An exposed leucine sits near the start of a helix in the target, an archaeal phospholipase D-like domain-containing protein. Two helices of an 82-residue minibinder meet around it in the starting design. All structures and binding effects here are computational predictions, with no experimental measurement behind them.

Target sequence: MKILDNPLSISNEILQIVKESNEFLYLISPCIQFGKNSYTELKLMKNAIIKSLKRNIDVNFITRTLNHSIESNESNYEKNLKFMHEEGCKIYFVSHLHAKIYCNESKALITSMNLYLASILNNKEIGVLLTKNSELAEYNKIISYAFYLTKSE

Starting binder: LRLPPLTPEQKAKLRQIINEFKGGDDDVLQLMVIHLAEYLRQVADEYSDEELKEEVYRKADEAEEGSVEEQQEFVRVVESYL

Backbone model:
């Protein structure tokens, strides 16, 4: 079990979870937020996901139902989801989602951070990294929760 | 990239970013550059010189969109201030 107590290490671990996936990927975030330079962050995440899809990784986005998102431009949010779906990602919409969880077949990260990789150093963010090999029971419960979310819509 | 003298706190934060991502592959370099660029924009927001502020924003945007070689050079330039 590893505590990540800053946005830099959390963003790094999200990227590593995506890049290191060999079987499946769950990306769970109430909104897909991109920082001030959202095109660059989207490009980085898109490239990592496309590489995973080319390796036949089962990629699952789980996000909040589009109930007139209060995040930035709603049309950009929908365009990003459509693009990811067209590239082969499964998209699940879940009402009342507040969880932020990023996991693959070996690791699960539970965090305060939404799915975006740029964050200011002054944000107070925290995360807990579980590995399957070290925290098997807890890891399995997180994976079961992710699968449960895919069945709720 | 042209920066006015950095405070010790600003230098420490830039070092923290570089140390987190140093030695990674091209994707990790991209992530480092995103974080460096965002922090430099925050630093520039405090400038009274609007031309310098605009130049930092322009260089930050260029770095985020740059080639691997351009991003490596951006990191070296930032390091030169530390």
């Amino acid at each position: 079990m590893k505590i990540l107590d800053n946005p830099l290490s959390i963003s790094n671990e999200i990227l590593q979870i995506v890049k290191e996936s060999n079987e499946f990927l769950y990306l769970i975030s109430p909104c897909i937020q991109f920082g001030k330079n959202s095109y660059t962050e989207l490009k980085l995440m898109k490239n990592a996901i496309i590489k995973s899809l080319k390796r036949n990784i089962d990629v699952n986005f789980i996000t909040r139902t589009l109930n007139h998102s209060i995040e930035s431009n709603e049309s950009n949010y929908e365009k990003n989801l459509k693009f990811m779906h067209e590239e082969g990602c499964k998209i699940y919409f879940v009402s009342h989602l507040h969880a932020k969880i990023y996991c693959n077949e070996s690791k699960a990260l539970i965090t305060s951070m939404n799915l975006y990789l740029a964050s200011i150093l002054n944000n107070k963010e925290i995360g807990v990294l579980l590995t399957k090999n070290s925290e098997l029971a807890e890891y399995n419960k997180i994976i079961s929760y992710a699968f449960y979310l895919t069945k709720s819509e | 990239l042209r920066l006015p003298p950095l405070t010790p706190e600003q230098k420490a934060k830039l070092r923290q970013i570089i140390n987190e991502f140093k030695g990674g592959d091209d994707d990790v370099l991209q992530l480092m550059v995103i974080h460096l660029a965002e922090y430099l924009r925050q630093v520039a927001d405090e400038y009274s010189d609007e031309e310098l502020k605009e130049e930092v924003y322009r260089k930050a945007d260029e770095a985020e969109e740059g080639s691997v070689e351009e991003q490596q050079e951006f990191v070296r330039v930032v390091e030169s201030y530390l």

Every substitution is in the binder, and each trial is compared with the current lead, initially the starting design.

## Trial 1: D25Y

D25, in the loop after the binder's first helix, forms a salt bridge with target K19. D25Y makes predicted binding much weaker. The variant cannot be placed reliably on the target; losing the charge pair while crowding the loop may be responsible.

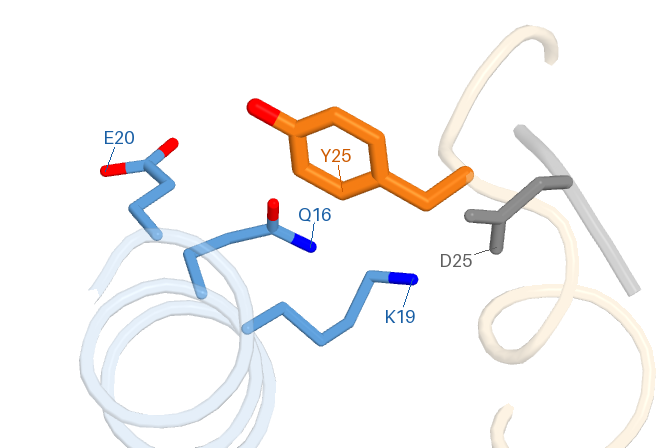
D25Y overlaid on the earlier pose near target Q16, K19 and E20, with the old side chain gray, the new one orange and target residues blue. Dashes in these pictures mark polar contacts in a single prediction; some don't hold up in repeat predictions, and the text doesn't count them.

## Trial 2: I17Q, F21Y and I34V

In binder helix 1, I17 touches target L8 and L121, and F21 touches L8 and N12. I34, in helix 2, meets target T40, E41, L44 and A118. If all three substitutions were made, binding would probably be severely compromised. No dependable pose emerges. Each adds polarity or removes hydrophobic bulk, but their effects cannot be separated.

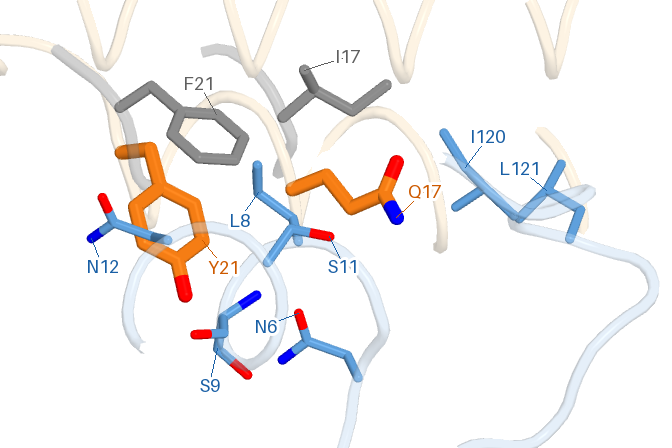
F21Y and I17Q near target L8, N12 and L121.

## Trial 3: H35Y

H35, in binder helix 2, touches target L8 and A118 and hydrogen-bonds to S11 and the L117 backbone. Per the model, H35Y probably boosts affinity, and it is carried forward. Tyrosine keeps a hydrogen bond to S11 and rests against L8, I120 and L121. A larger, more hydrophobic ring likely suits these nonpolar neighbors.

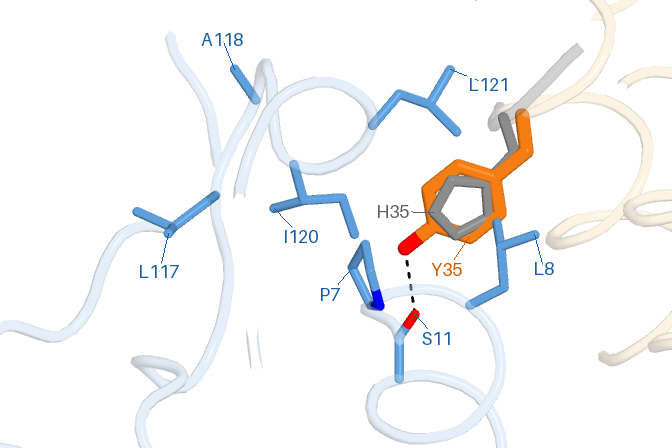
H35Y among target L8, S11, I120 and L121.

## Trial 4: E20K

E20, in binder helix 1, lies against target L8 and S9 and hydrogen-bonds to N12. When E20K is introduced into the current lead, predicted binding is greatly weakened. Lysine bonds to S9 but gives up N12, whose amide probably pairs better with a carboxylate.

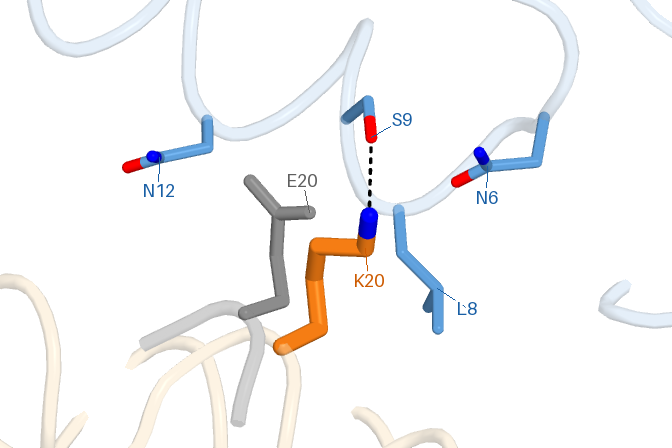
E20K beside target L8, S9 and N12.

## Trial 5: E64L

E64, in binder helix 3, touches target T40. E64L makes modelled binding stronger and joins the current lead. Leucine still touches T40, while binder E38 gains a hydrogen bond to the target L121 backbone. Shedding a charge beside threonine's methyl group may help, though the local contacts offer little explanation.

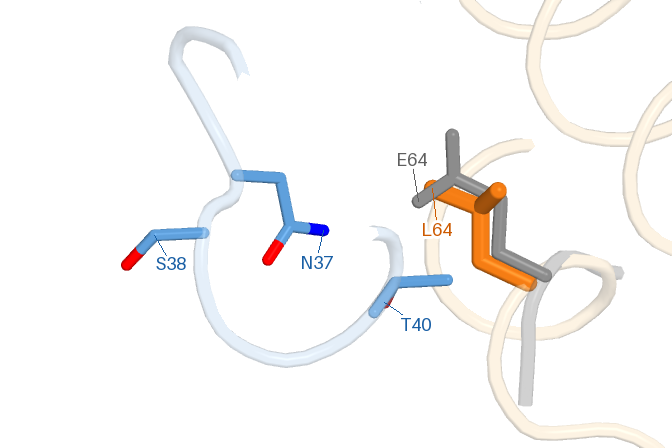
E64L near target N37, S38 and T40.

## Trial 6: D27E

D27, in binder helix 2, touches target L44 and forms salt bridges with K19 and K51. If D27E were made, binding would probably be improved, so it is retained. Glutamate preserves the bridges and also lies against K51, suggesting that its extra reach helps in this setting.

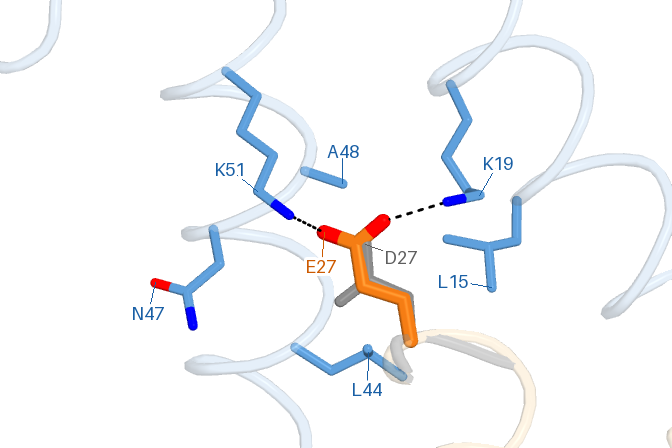
D27E with target K19, L44 and K51.

## Trial 7: E20H

Binder E20 still touches target L8 and S9 and hydrogen-bonds to N12. Per the model, E20H probably lowers affinity. Histidine stays against L8 and S9 but loses N12, perhaps because its rigid ring cannot reproduce the carboxylate's geometry.

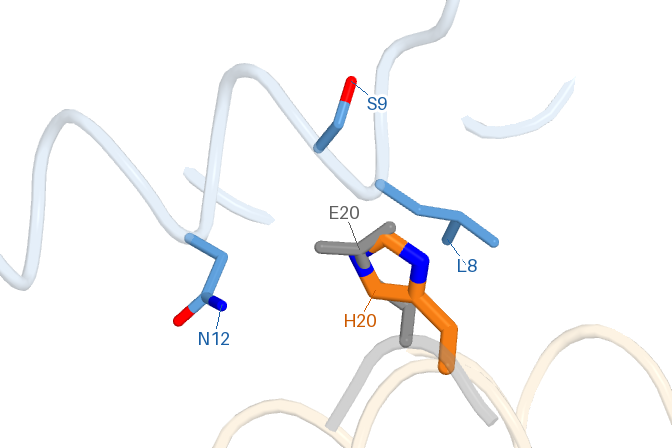
E20H beside target L8, S9 and N12.

## Trial 8: E20Q

This substitution keeps the shape of binder E20, the partner of target N12, but removes its charge. When E20Q is introduced, predicted binding is weakened. Glutamine touches L8 and S9, yet the N12 hydrogen bonds disappear. Together, the three replacements suggest that the carboxylate itself matters.

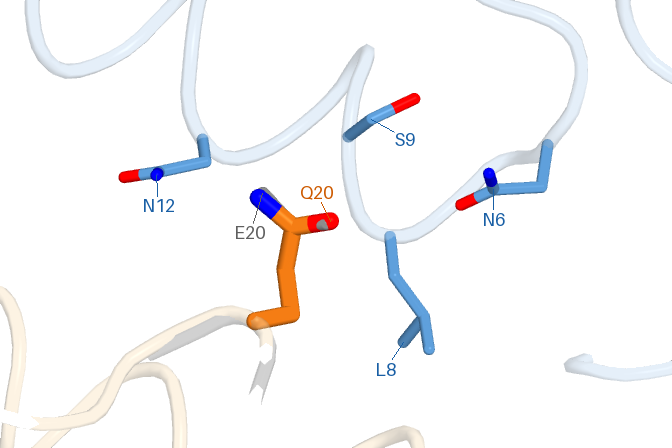
E20Q near target N6, L8, S9 and N12.

## Trial 9: L31W

L31, in binder helix 2, sits against target L15 and L44. L31W makes computed binding weaker. Tryptophan adds target M45, L117 and a hydrogen bond to S11, but binder F21 leaves L8, and binder L64 and E65 leave T40. The bulky ring may fit only by displacing the rest of the interface.

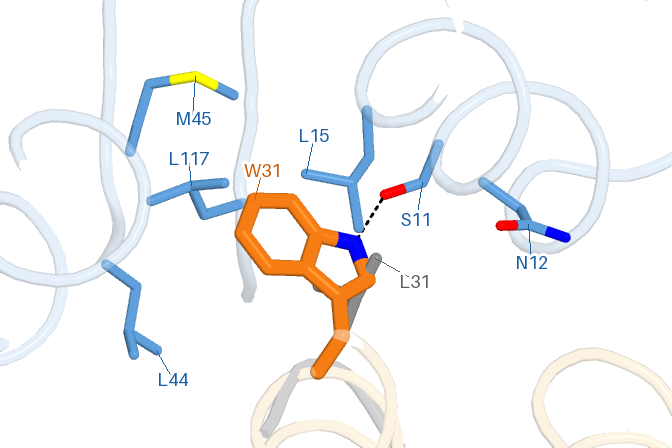
L31W among target S11, L15, L44, M45 and L117.

## Trial 10: E27K, Q42N and L64M

Binder E27 pairs with target K19 and K51, Q42 in helix 2 grazes target L121 and N122, and L64 touches target T40. If these substitutions were made together, binding would probably be badly compromised. The resulting pose is too uncertain to read. Repulsion among the lysines is plausible, but this trial does not isolate it.

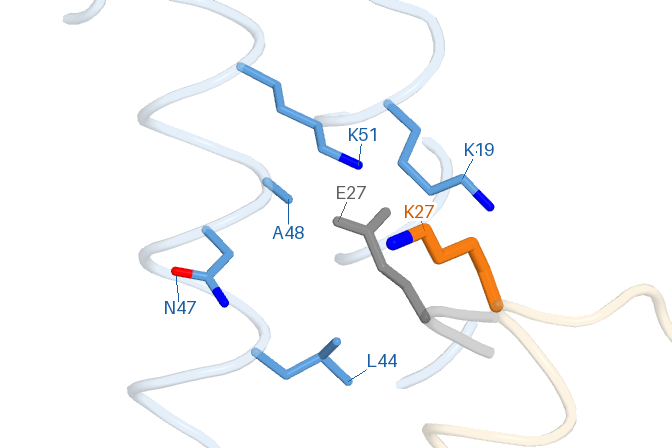
E27K near target K19, L44 and K51.

## Trial 11: Q30M

Q30, in binder helix 2, rests on target L44. Per the model, Q30M probably does not alter affinity, and the current lead stands. Methionine makes the same contact, so a side chain of this length may serve whether or not its tip is polar.

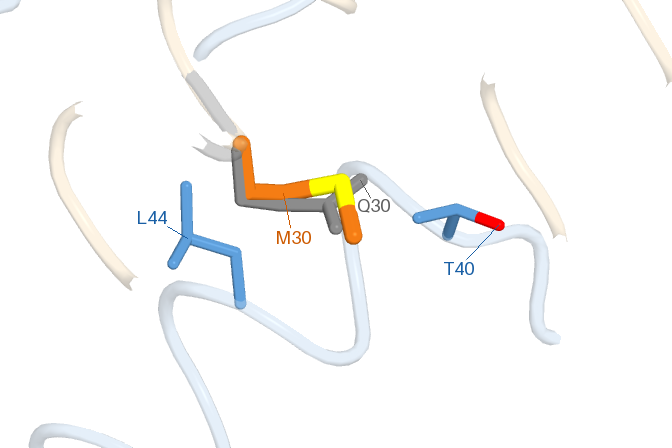
Q30M beside target T40 and L44.

## Trial 12: F21L

Binder F21 spans target L8 and N12. When F21L is introduced, modelled binding is weakened. Leucine reaches only N12, and neighboring binder E20 loses its hydrogen bonds to that residue. The phenyl ring probably both covers L8 and helps position helix 1.

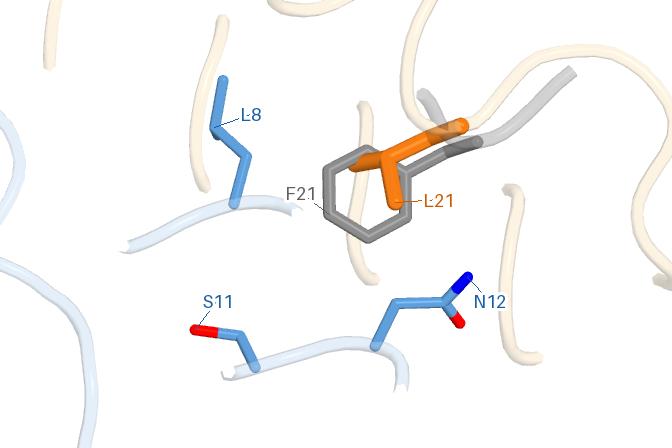
F21L near target L8, S11 and N12.

## Trial 13: L31I

Binder L31 contacts target L15 and L44, and this substitution changes its branching without changing its size. L31I makes predicted binding much weaker. Isoleucine keeps L44 but loses L15, and binder Y35 releases target L117. Taken with the tryptophan result, this suggests that shape matters here beyond hydrophobicity.

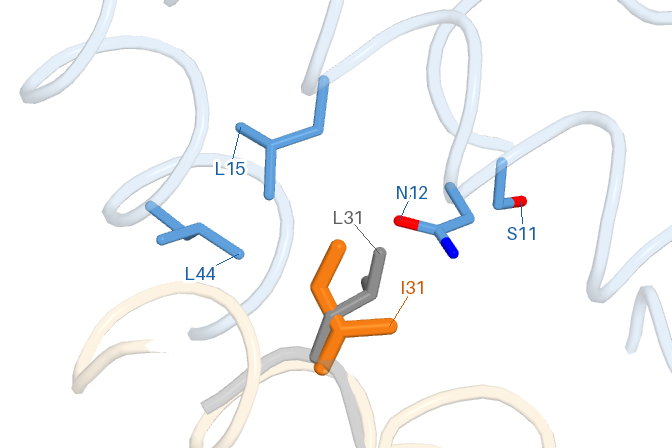
L31I near target L15 and L44.

## Trial 14: D25A

Binder D25 retains its salt bridge to target K19. If D25A were made, binding would probably be compromised. Alanine hardly reaches K19. Since small and large neutral replacements both fare worse, the charge likely contributes, with tyrosine's bulk perhaps adding a further penalty.

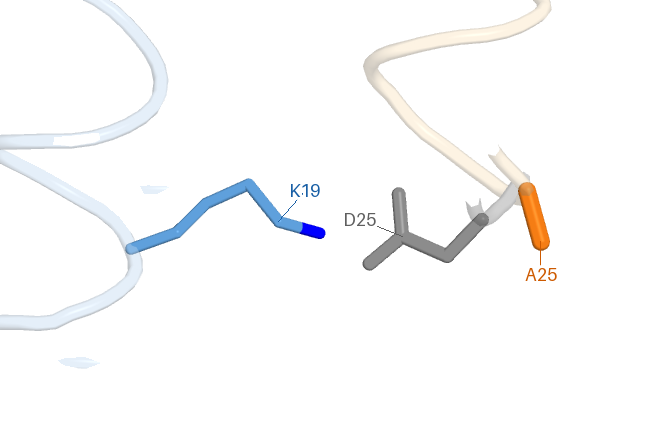
D25A beside target K19.

## Trial 15: I17F

In the current lead, binder I17 touches target L8. Per the model, I17F probably lowers affinity sharply. The ring also reaches target L121, but binder Q16 leaves L8 and binder E20 loses a backbone hydrogen bond with target N12. Extra bulk may push helix 1 out of place.

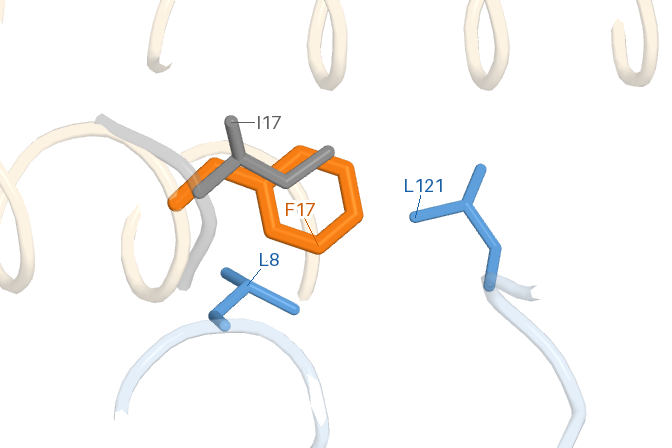
I17F with target L8 and L121.

## Trial 16: E27D, V28F and E38Q

All three positions lie in binder helix 2. E27 bridges target K19 and K51, V28 only brushes target L15 and Q16, and E38 touches target S119 and L121, hydrogen-bonding to the S119 backbone. When these substitutions are introduced together, predicted binding is improved, and all are carried forward.

D27 keeps the salt bridges, F28 spreads across target N12, L15, Q16 and K19, and Q38 bonds to the L121 backbone. Covering more of the target helix is an appealing explanation, but no single substitution can take the credit.

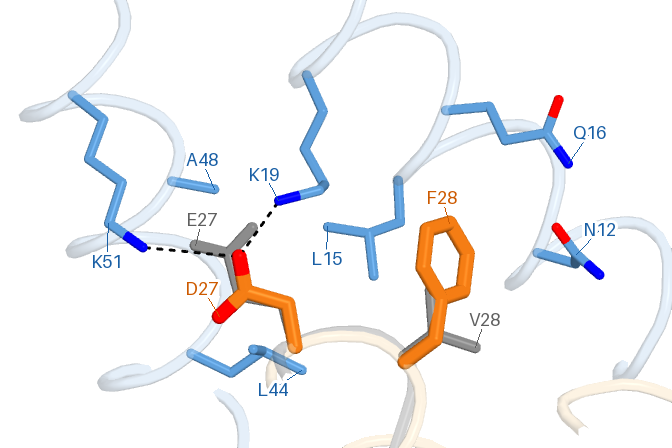
E27D and V28F near target N12, L15, Q16, K19 and K51.

## Trial 17: L64F

Binder L64 now makes only glancing contact with target T40. L64F makes computed binding much weaker. With no trustworthy pose, the cause is unclear; the ring may be too large for this edge of the interface.

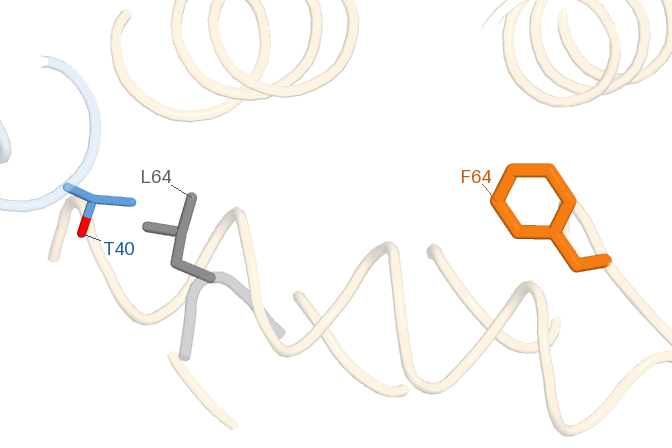
L64F overlaid on the earlier pose beside target T40.

## Trial 18: Y35F

Binder Y35 touches target L8, S11 and L121 and hydrogen-bonds to S11. If Y35F were made, binding would probably be essentially untouched, so tyrosine stays. Phenylalanine keeps the packing without the hydrogen bond, suggesting that the ring matters more than the hydroxyl.

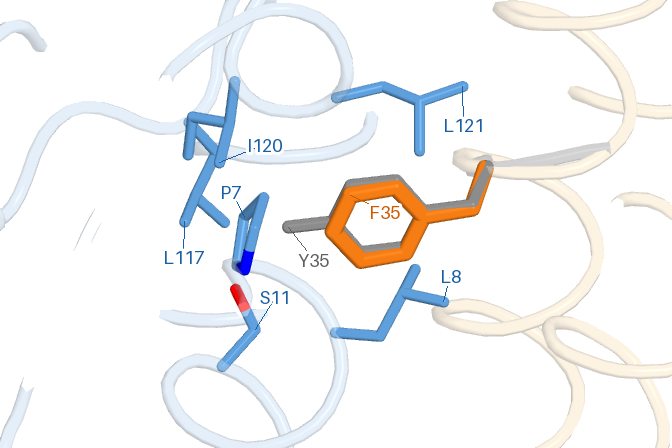
Y35F among target L8, S11 and L121.

## What this target wants

The best design comes from trial 16. It carries V28F, H35Y, E38Q and E64L, with position 27 back to aspartate, and is predicted to bind far better than the start, in a confidently modelled pose.

Final binder: LRLPPLTPEQKAKLRQIINEFKGGDDDFLQLMVIYLAQYLRQVADEYSDEELKEEVYRKADEALEGSVEEQQEFVRVVESYL

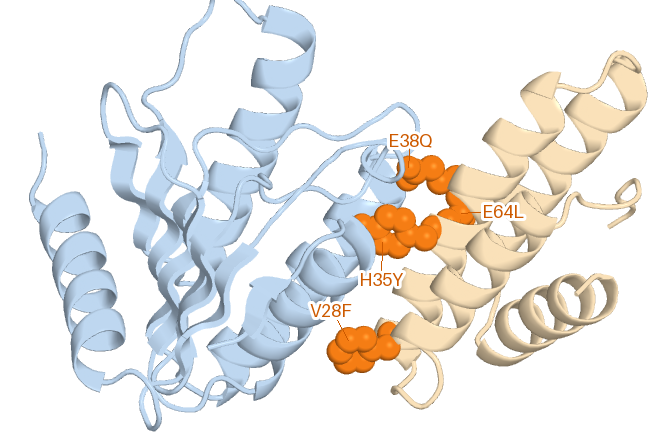
The final complex, with the target pale blue, the binder pale orange and side chains that differ from the start as orange spheres.

The predictions favor well-fitted hydrophobic groups around target L8: isoleucine at binder position 17, phenylalanine at 21, and tyrosine or phenylalanine at 35. Target L15 and L44 are best met by leucine at 31. Binder F28 and Q38 extend the interface, though their support comes only from a combined trial.

The favored polar partners are acidic: glutamate at binder position 20 for target N12, aspartate at 25 for K19, and aspartate or glutamate at 27 for K19 and K51. Binder position 30 accepts glutamine or methionine, and leucine is preferred at 64. The predictions argue against removing the acids at 20 and 25, shrinking 21, altering the branching at 31, or placing large rings at 17, 31 or 64. A new contact appears to help only when the surrounding interface stays in place.